# Designing a minibinder against ribosome maturation factor RimM

This site on RimM from an Oscillospiraceae bacterium posed a problem of mixed chemistry. Hydrophobic side chains on its strands and loops lay beside polar and acidic groups, so a binder had to cover the former without leaving the latter short of partners or water.

Target: MKQYLETAKIVATHGIRGEVRCQYFCDSAELLCEFEELYLDKNGENPVEITRAYPHKNVVIMKIAGIDAVEAAQKLVGKTLYMNRDDLELPDGVYYIQDIIGLTVKDIDSGEVYGKISEVYQNGATDVYSIKKENGAELMFPCIDEVVKKIDLGAGEMLIKPLEGLFDED

Starting binder, 86 residues: SSKKLAKIIIDMQIEFYENLFNISYDELKEKIYEKLGLNEEEKKKFEALIMRVQVLLVKAQSQGLTEEEIEKIIKKLREKKEKLDF

A model of the two together, with the target as the first chain:
Amino acid sequence: MKQYLETAKIVATHGIRGEVRCQYFCDSAELLCEFEELYLDKNGENPVEITRAYPHKNVVIMKIAGIDAVEAAQKLVGKTLYMNRDDLELPDGVYYIQDIIGLTVKDIDSGEVYGKISEVYQNGATDVYSIKKENGAELMFPCIDEVVKKIDLGAGEMLIKPLEGLFDED
Amino acid sequence: SSKKLAKIIIDMQIEFYENLFNISYDELKEKIYEKLGLNEEEKKKFEALIMRVQVLLVKAQSQGLTEEEIEKIIKKLREKKEKLDF
Repeated sequence: MKQYLETAKIVATHGIRGEVRCQYFCDSAELLCEFEELYLDKNGENPVEITRAYPHKNVVIMKIAGIDAVEAAQKLVGKTLYMNRDDLELPDGVYYIQDIIGLTVKDIDSGEVYGKISEVYQNGATDVYSIKKENGAELMFPCIDEVVKKIDLGAGEMLIKPLEGLFDED
Repeated sequence: SSKKLAKIIIDMQIEFYENLFNISYDELKEKIYEKLGLNEEEKKKFEALIMRVQVLLVKAQSQGLTEEEIEKIIKKLREKKEKLDF
């Protein structure tokens, strides 16, 4: 599980007073503008303070503290900005689909490995997780407490207790 | 018997597709349990099979089907149900 997530890329300078133009990778320009602290590396070792940000055409114009001239801003062009995962607030038991895809699914009782999550189907009420096997088989189960017992993003695992017959074919 | 349950599941799927935007899985499930008069022991016996219908329905709802695609699915389900008698 990545602690710091790619959220934008600095693609150009803006003006002469140190602002930069950012392509955003999150859901919207407005969301990117909400962050007051971002990071210039994937390990969170190089924090930067964002003192002003606003949408402009198809990018975000961003002012970084301490970057006050075009020459300093130019040195940042090409760098990726990362956000701290801890700055994201999700309700307990709610996960990003990107964090669910690729988890190894194991039986909580037997330890049997069913495979890796390849797809999430959503209908607005119940999520369904899918394991598509190389032989063309698809194992599907609902994300409900009776079936999904633990999601461990750090270990890259999901523990399930499927009812007997859930994965049988007709 | 397993043929009786299979026909009931097919009927649930047909009713769902005919009402795709107007019925939830929970509503459909309760309708079937009530129609069959299942007690709590019988509900547990069928639980895995009913859950298999749930996951198929959620997948179908996520895919955004046209009216023509829905009609083809219903036609195939009716044909499958008729074949259970042979």

The starting binder met the site with helix 3, and each design mutated the running best. All structures and outcomes here were computational predictions, presumably sensible estimates but not measured results.

## Design 1: positions 47, 52, 59 and 62

Changing E to A at position 47, R to L at 52, K to I at 59 and S to M at 62 was expected to weaken binding greatly. The model could not place this binder reliably. Binder R52 and K59 had formed salt bridges with target D170 and E138, which hydrophobic replacements could not supply, although no mutation could be blamed individually.

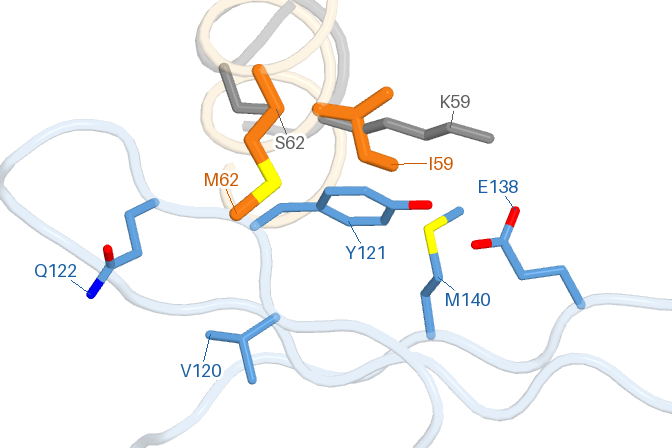
S to M at 62 and K to I at 59, overlaid on the earlier pose near target Y121, E138 and M140, with old side chains gray, new ones orange and target residues blue. The close-ups each come from a single predicted structure, whose polar contacts are dashed; the text follows the consensus of the predictions, so the two can differ.

## Design 2: position 58

Provided V to Q at position 58 was present, the binder's predicted hold loosened sharply. Valine had nestled against target Y121, Q122, N123 and V128. No dependable pose remained, suggesting that a longer, polar side chain fitted this spot poorly.

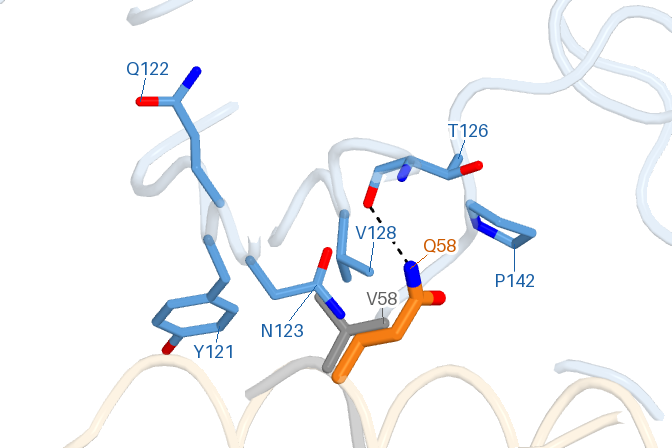
V to Q at 58, with target Y121, Q122, N123 and V128.

## Design 3: positions 47, 54, 56 and 59

Through E to R at position 47, Q to E at 54, L to M at 56 and K to D at 59, predicted affinity fell steeply. The binding mode became uncertain. Aspartate at 59 would have faced target E138 with a like charge, one plausible cause among the four mutations.

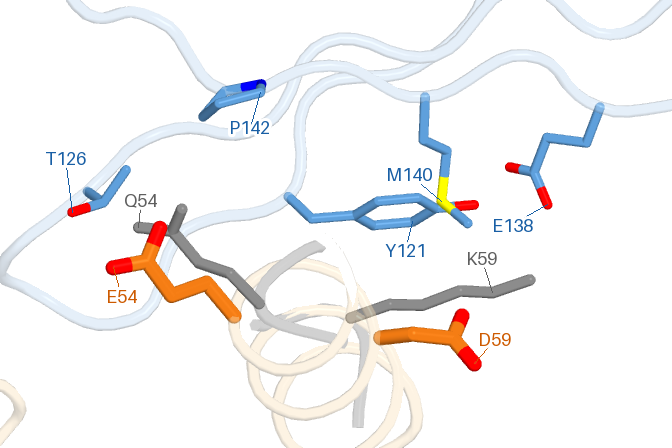
K to D at 59 and Q to E at 54, overlaid on the earlier pose near target T126, E138 and M140.

## Design 4: position 58

V to P at position 58 was expected to weaken binding severely. The model found no convincing arrangement. Proline lacks the backbone NH that a helix needs, so it probably distorted helix 3 where valine had met target Y121 and V128.

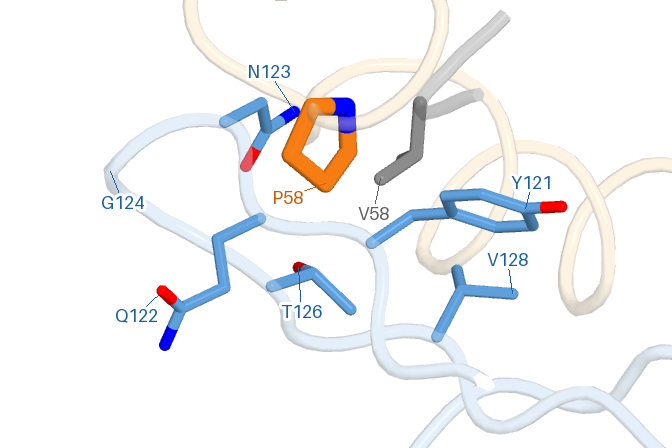
V to P at 58, overlaid on the earlier pose near target Y121, N123 and V128.

## Design 5: position 52

With R to M at position 52, the predicted hold loosened. Arginine had rested on target L166, hydrogen-bonded to the backbone of D168 and paired with D170. Methionine only grazed L166, suggesting that a flexible hydrocarbon-rich chain could not replace the charged tip.

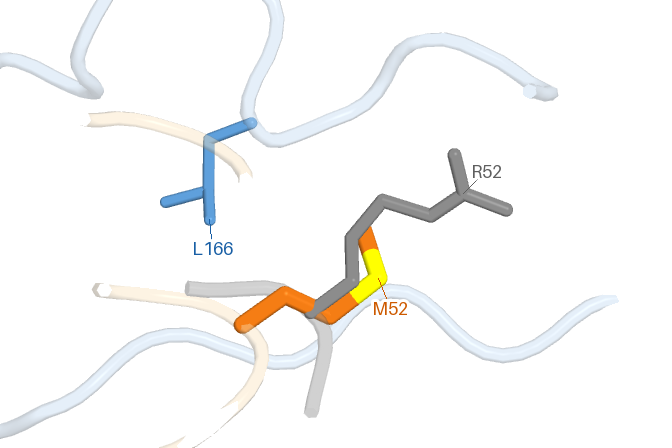
R to M at 52 beside target L166, with the old binder overlaid on the new pose.

## Design 6: position 52

R to Y at position 52 lowered predicted affinity drastically. No trustworthy pose emerged. Like methionine, tyrosine offered no charge to target D170, and its rigid ring may also have been harder to accommodate.

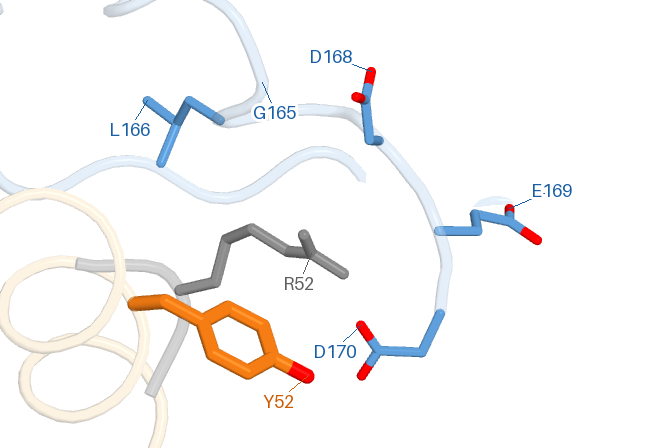
R to Y at 52, overlaid on the earlier pose near target L166, D168 and D170.

## Design 7: positions 48, 51, 59 and 62

Together, A to R at position 48, M to F at 51, K to F at 59 and S to A at 62 were expected to weaken binding greatly. The placement became unreliable. Binder A48 had sat against target G165, and M51 among P142, V147, L163 and L166. Larger side chains may have crowded these spots, but the lysine that paired with target E138 was also gone.

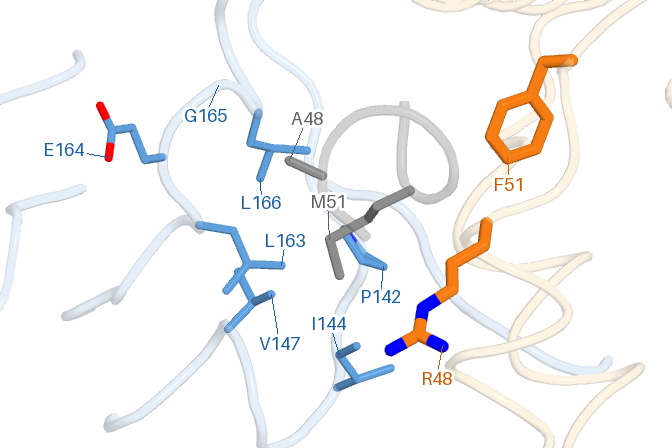
M to F at 51 and A to R at 48, overlaid on the earlier pose near target P142, L163, G165 and L166.

## Design 8: position 55

Given V to N at position 55, the predicted hold stayed about the same. Asparagine kept valine's contacts with target V128 and M140, lost F141, and hydrogen-bonded to the M140 backbone. Binder R52 also gained a hydrogen bond to the target G165 backbone. These bonds may have offset the added polarity, but the mutation was not retained.

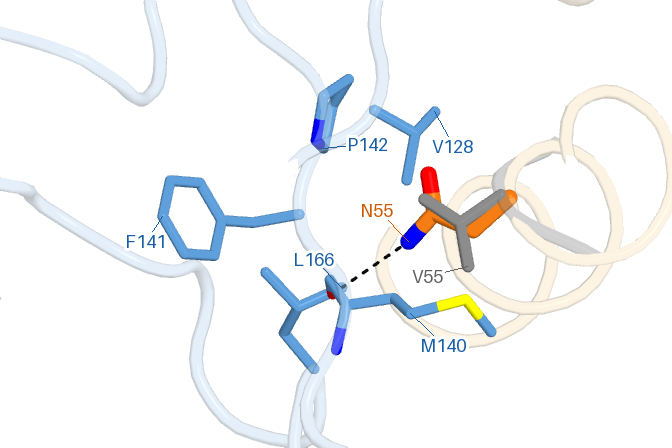
V to N at 55, with target V128, M140 and F141.

## Design 9: position 59

Through K to E at position 59, predicted affinity dropped sharply. The model no longer gave a credible pose. Lysine had lain along target Y121 and M140 while pairing with E138, so reversing its charge probably turned attraction into repulsion.

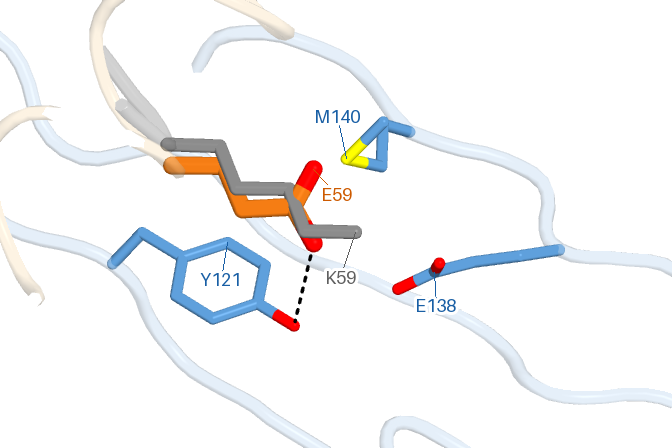
K to E at 59, with target Y121, E138 and M140.

## Design 10: position 61

Q to A at position 61 was expected to improve binding greatly. Glutamine had leaned on and hydrogen-bonded to target N123, which alanine merely brushed. Elsewhere, binder Y25 gained contact with target T126 and I144, plus a backbone hydrogen bond to T126. Trimming the side chain may have let the start of helix 2 approach the target. This design became the running best.

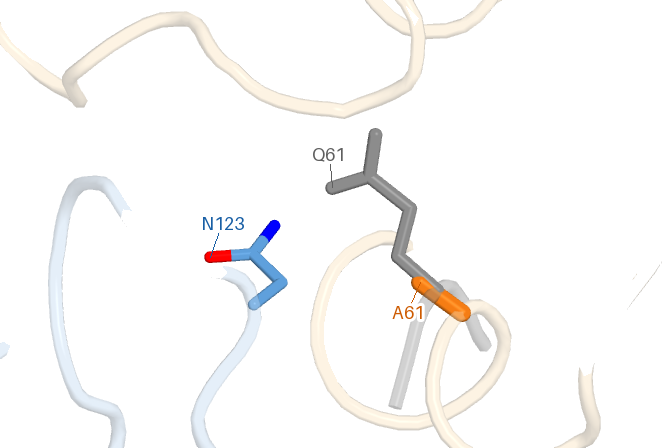
Q to A at 61, beside target N123.

## Design 11: positions 52, 56, 58 and 62

With R to V at position 52, L to K at 56, V to F at 58 and S to L at 62, the predicted hold loosened greatly. The pose was left unresolved. Losing the arginine that paired with target D170 and forcing a ring against target Y121 and V128 were both plausible causes, though neither was isolated.

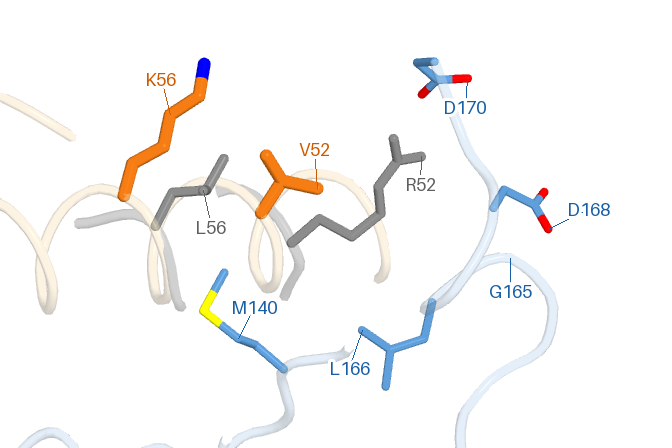
R to V at 52 and L to K at 56, overlaid on the earlier pose near target M140, L166 and D170.

## Design 12: position 51

M to S at position 51 cut predicted affinity steeply. The binder could no longer be placed with confidence. Small, polar serine presumably left bare the hydrophobic patch of target P142, V147, L163 and L166 that methionine had covered.

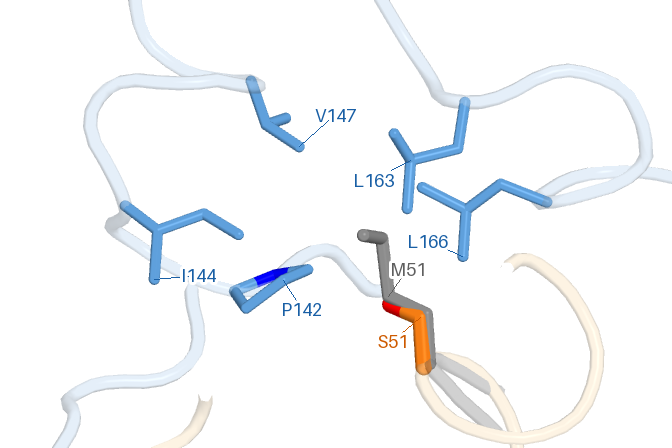
M to S at 51, with target P142, V147, L163 and L166.

## Design 13: position 21

F to Q at position 21 was expected to weaken binding. This loop residue lost its backbone hydrogen bond to target N123, and binder Y25 no longer rested on target T126. Since glutamine has the same backbone, the effect was probably indirect, with a hydrophobic side chain helping to position the loop.

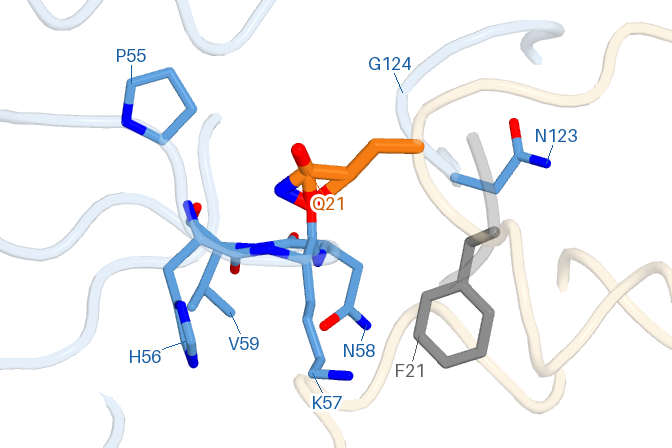
F to Q at 21 near target N123 and G124, with the old binder overlaid on the new pose.

## Design 14: position 20

Provided L to G at position 20 was present, the predicted hold was largely unchanged. Neither loop residue made lasting contact with the target, which may explain the tolerance. Binder R52 gained contact with target D168, but the running best stood.

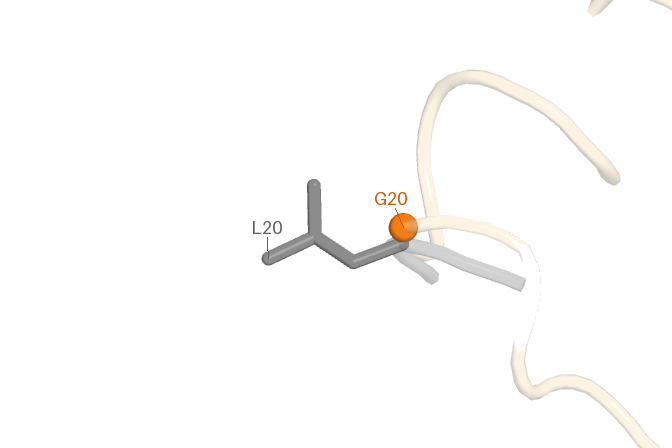
L to G at 20, with no target residue near enough to draw.

## Design 15: positions 21, 22, 54 and 60

Through F to M at position 21, N to G at 22, Q to F at 54 and A to I at 60, predicted affinity rose. Phenylalanine at 54 settled against target T126, which glutamine had only skimmed. Binder M21 kept the backbone hydrogen bond to target N123, G22 made only glancing contact, and I60 made none that lasted. Binder L56 eased away from target M140. The ring may have helped by covering more surface, but the credit could not be divided. All four mutations were carried forward.

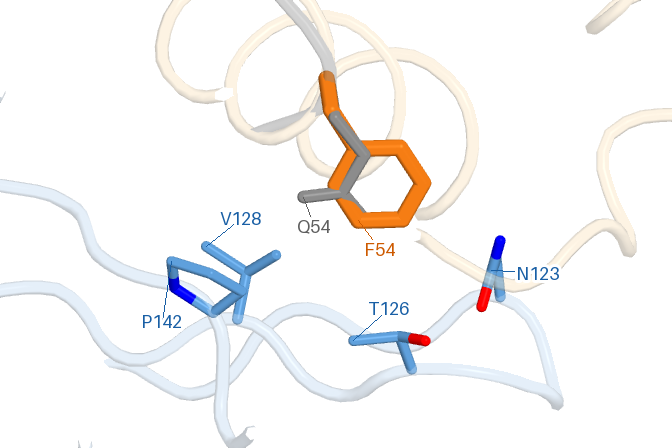
Q to F at 54, with target T126, V128 and P142.

## Design 16: position 33

Y to F at position 33 was expected to leave binding about as it was. This helix 2 position did not engage the target with or without its hydroxyl. Binder L56 regained contact with target M140, but the mutation was not kept.

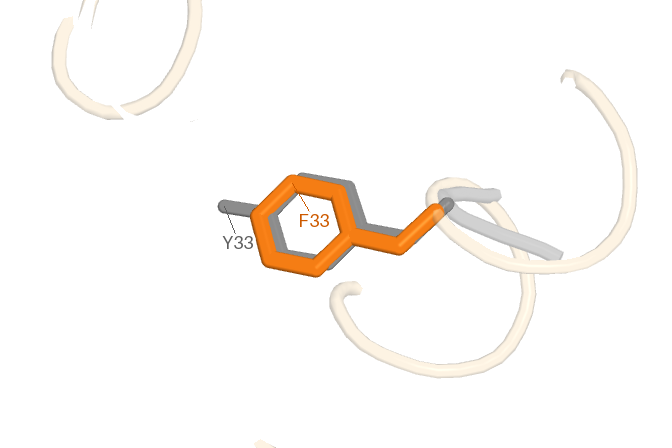
Y to F at 33, with no target residue near enough to draw.

## Design 17: position 56

With L to K at position 56, the predicted hold tightened. Leucine had only grazed target M140, whereas lysine formed a salt bridge with D170, and binder R52 gained contact with target D168. The extra positive charge probably suited this acidic stretch. In design 11, its companion mutations had likely masked any benefit. Design 17 became the running best.

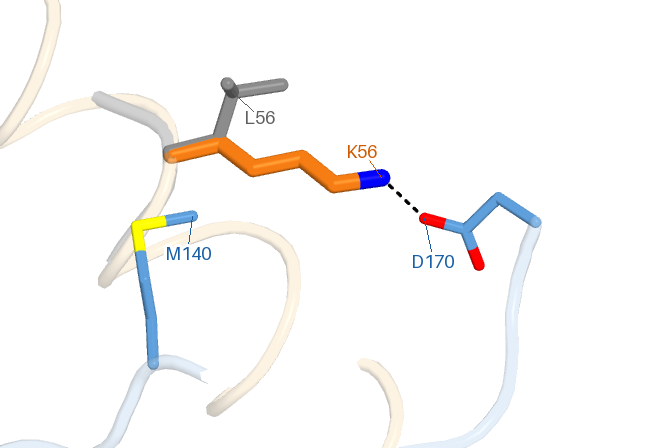
L to K at 56, with target M140 and D170.

## The best design

Design 17 was the best overall, with a confidently modelled interface and far stronger predicted binding than the start. It combined the mutations of designs 10, 15 and 17.

Final sequence: SSKKLAKIIIDMQIEFYENLMGISYDELKEKIYEKLGLNEEEKKKFEALIMRVFVKLVKIASQGLTEEEIEKIIKKLREKKEKLDF

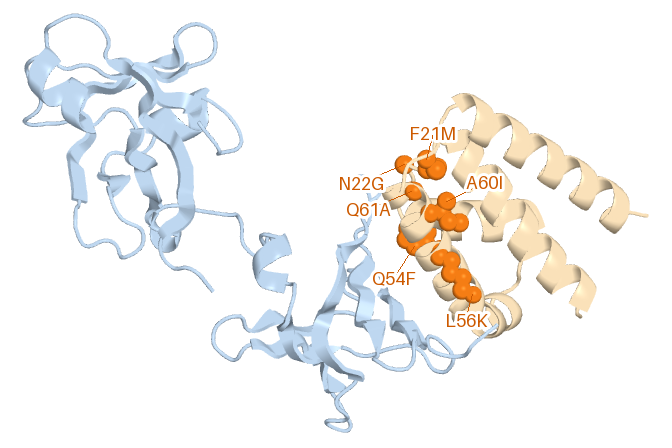
The final complex, with the target pale blue, the binder pale orange and side chains that differ from the start as orange spheres.

## What this target wants

The predictions favored a helix with a hydrophobic middle and positive charges beside it. Binder M51 covered the patch around target L163 and L166, and compact V58 fitted against target Y121 and V128. Position 55 accepted valine or an asparagine that bonded to the target backbone. Binder K59 paired with target E138, while binder R52 and K56 paired with target D170.

They also favored alanine at 61, with binder Y25 reaching target T126 and I144, and a hydrophobic residue at 21, whose backbone bonded to target N123. Phenylalanine at 54 was supported only as part of a group.

The predictions argued against an acid at 59, uncharged replacements at 52, serine at 51, glutamine or proline at 58, and glutamine at 21. Binder D26 remained close to the like-charged target E146, a possible liability that was never tested.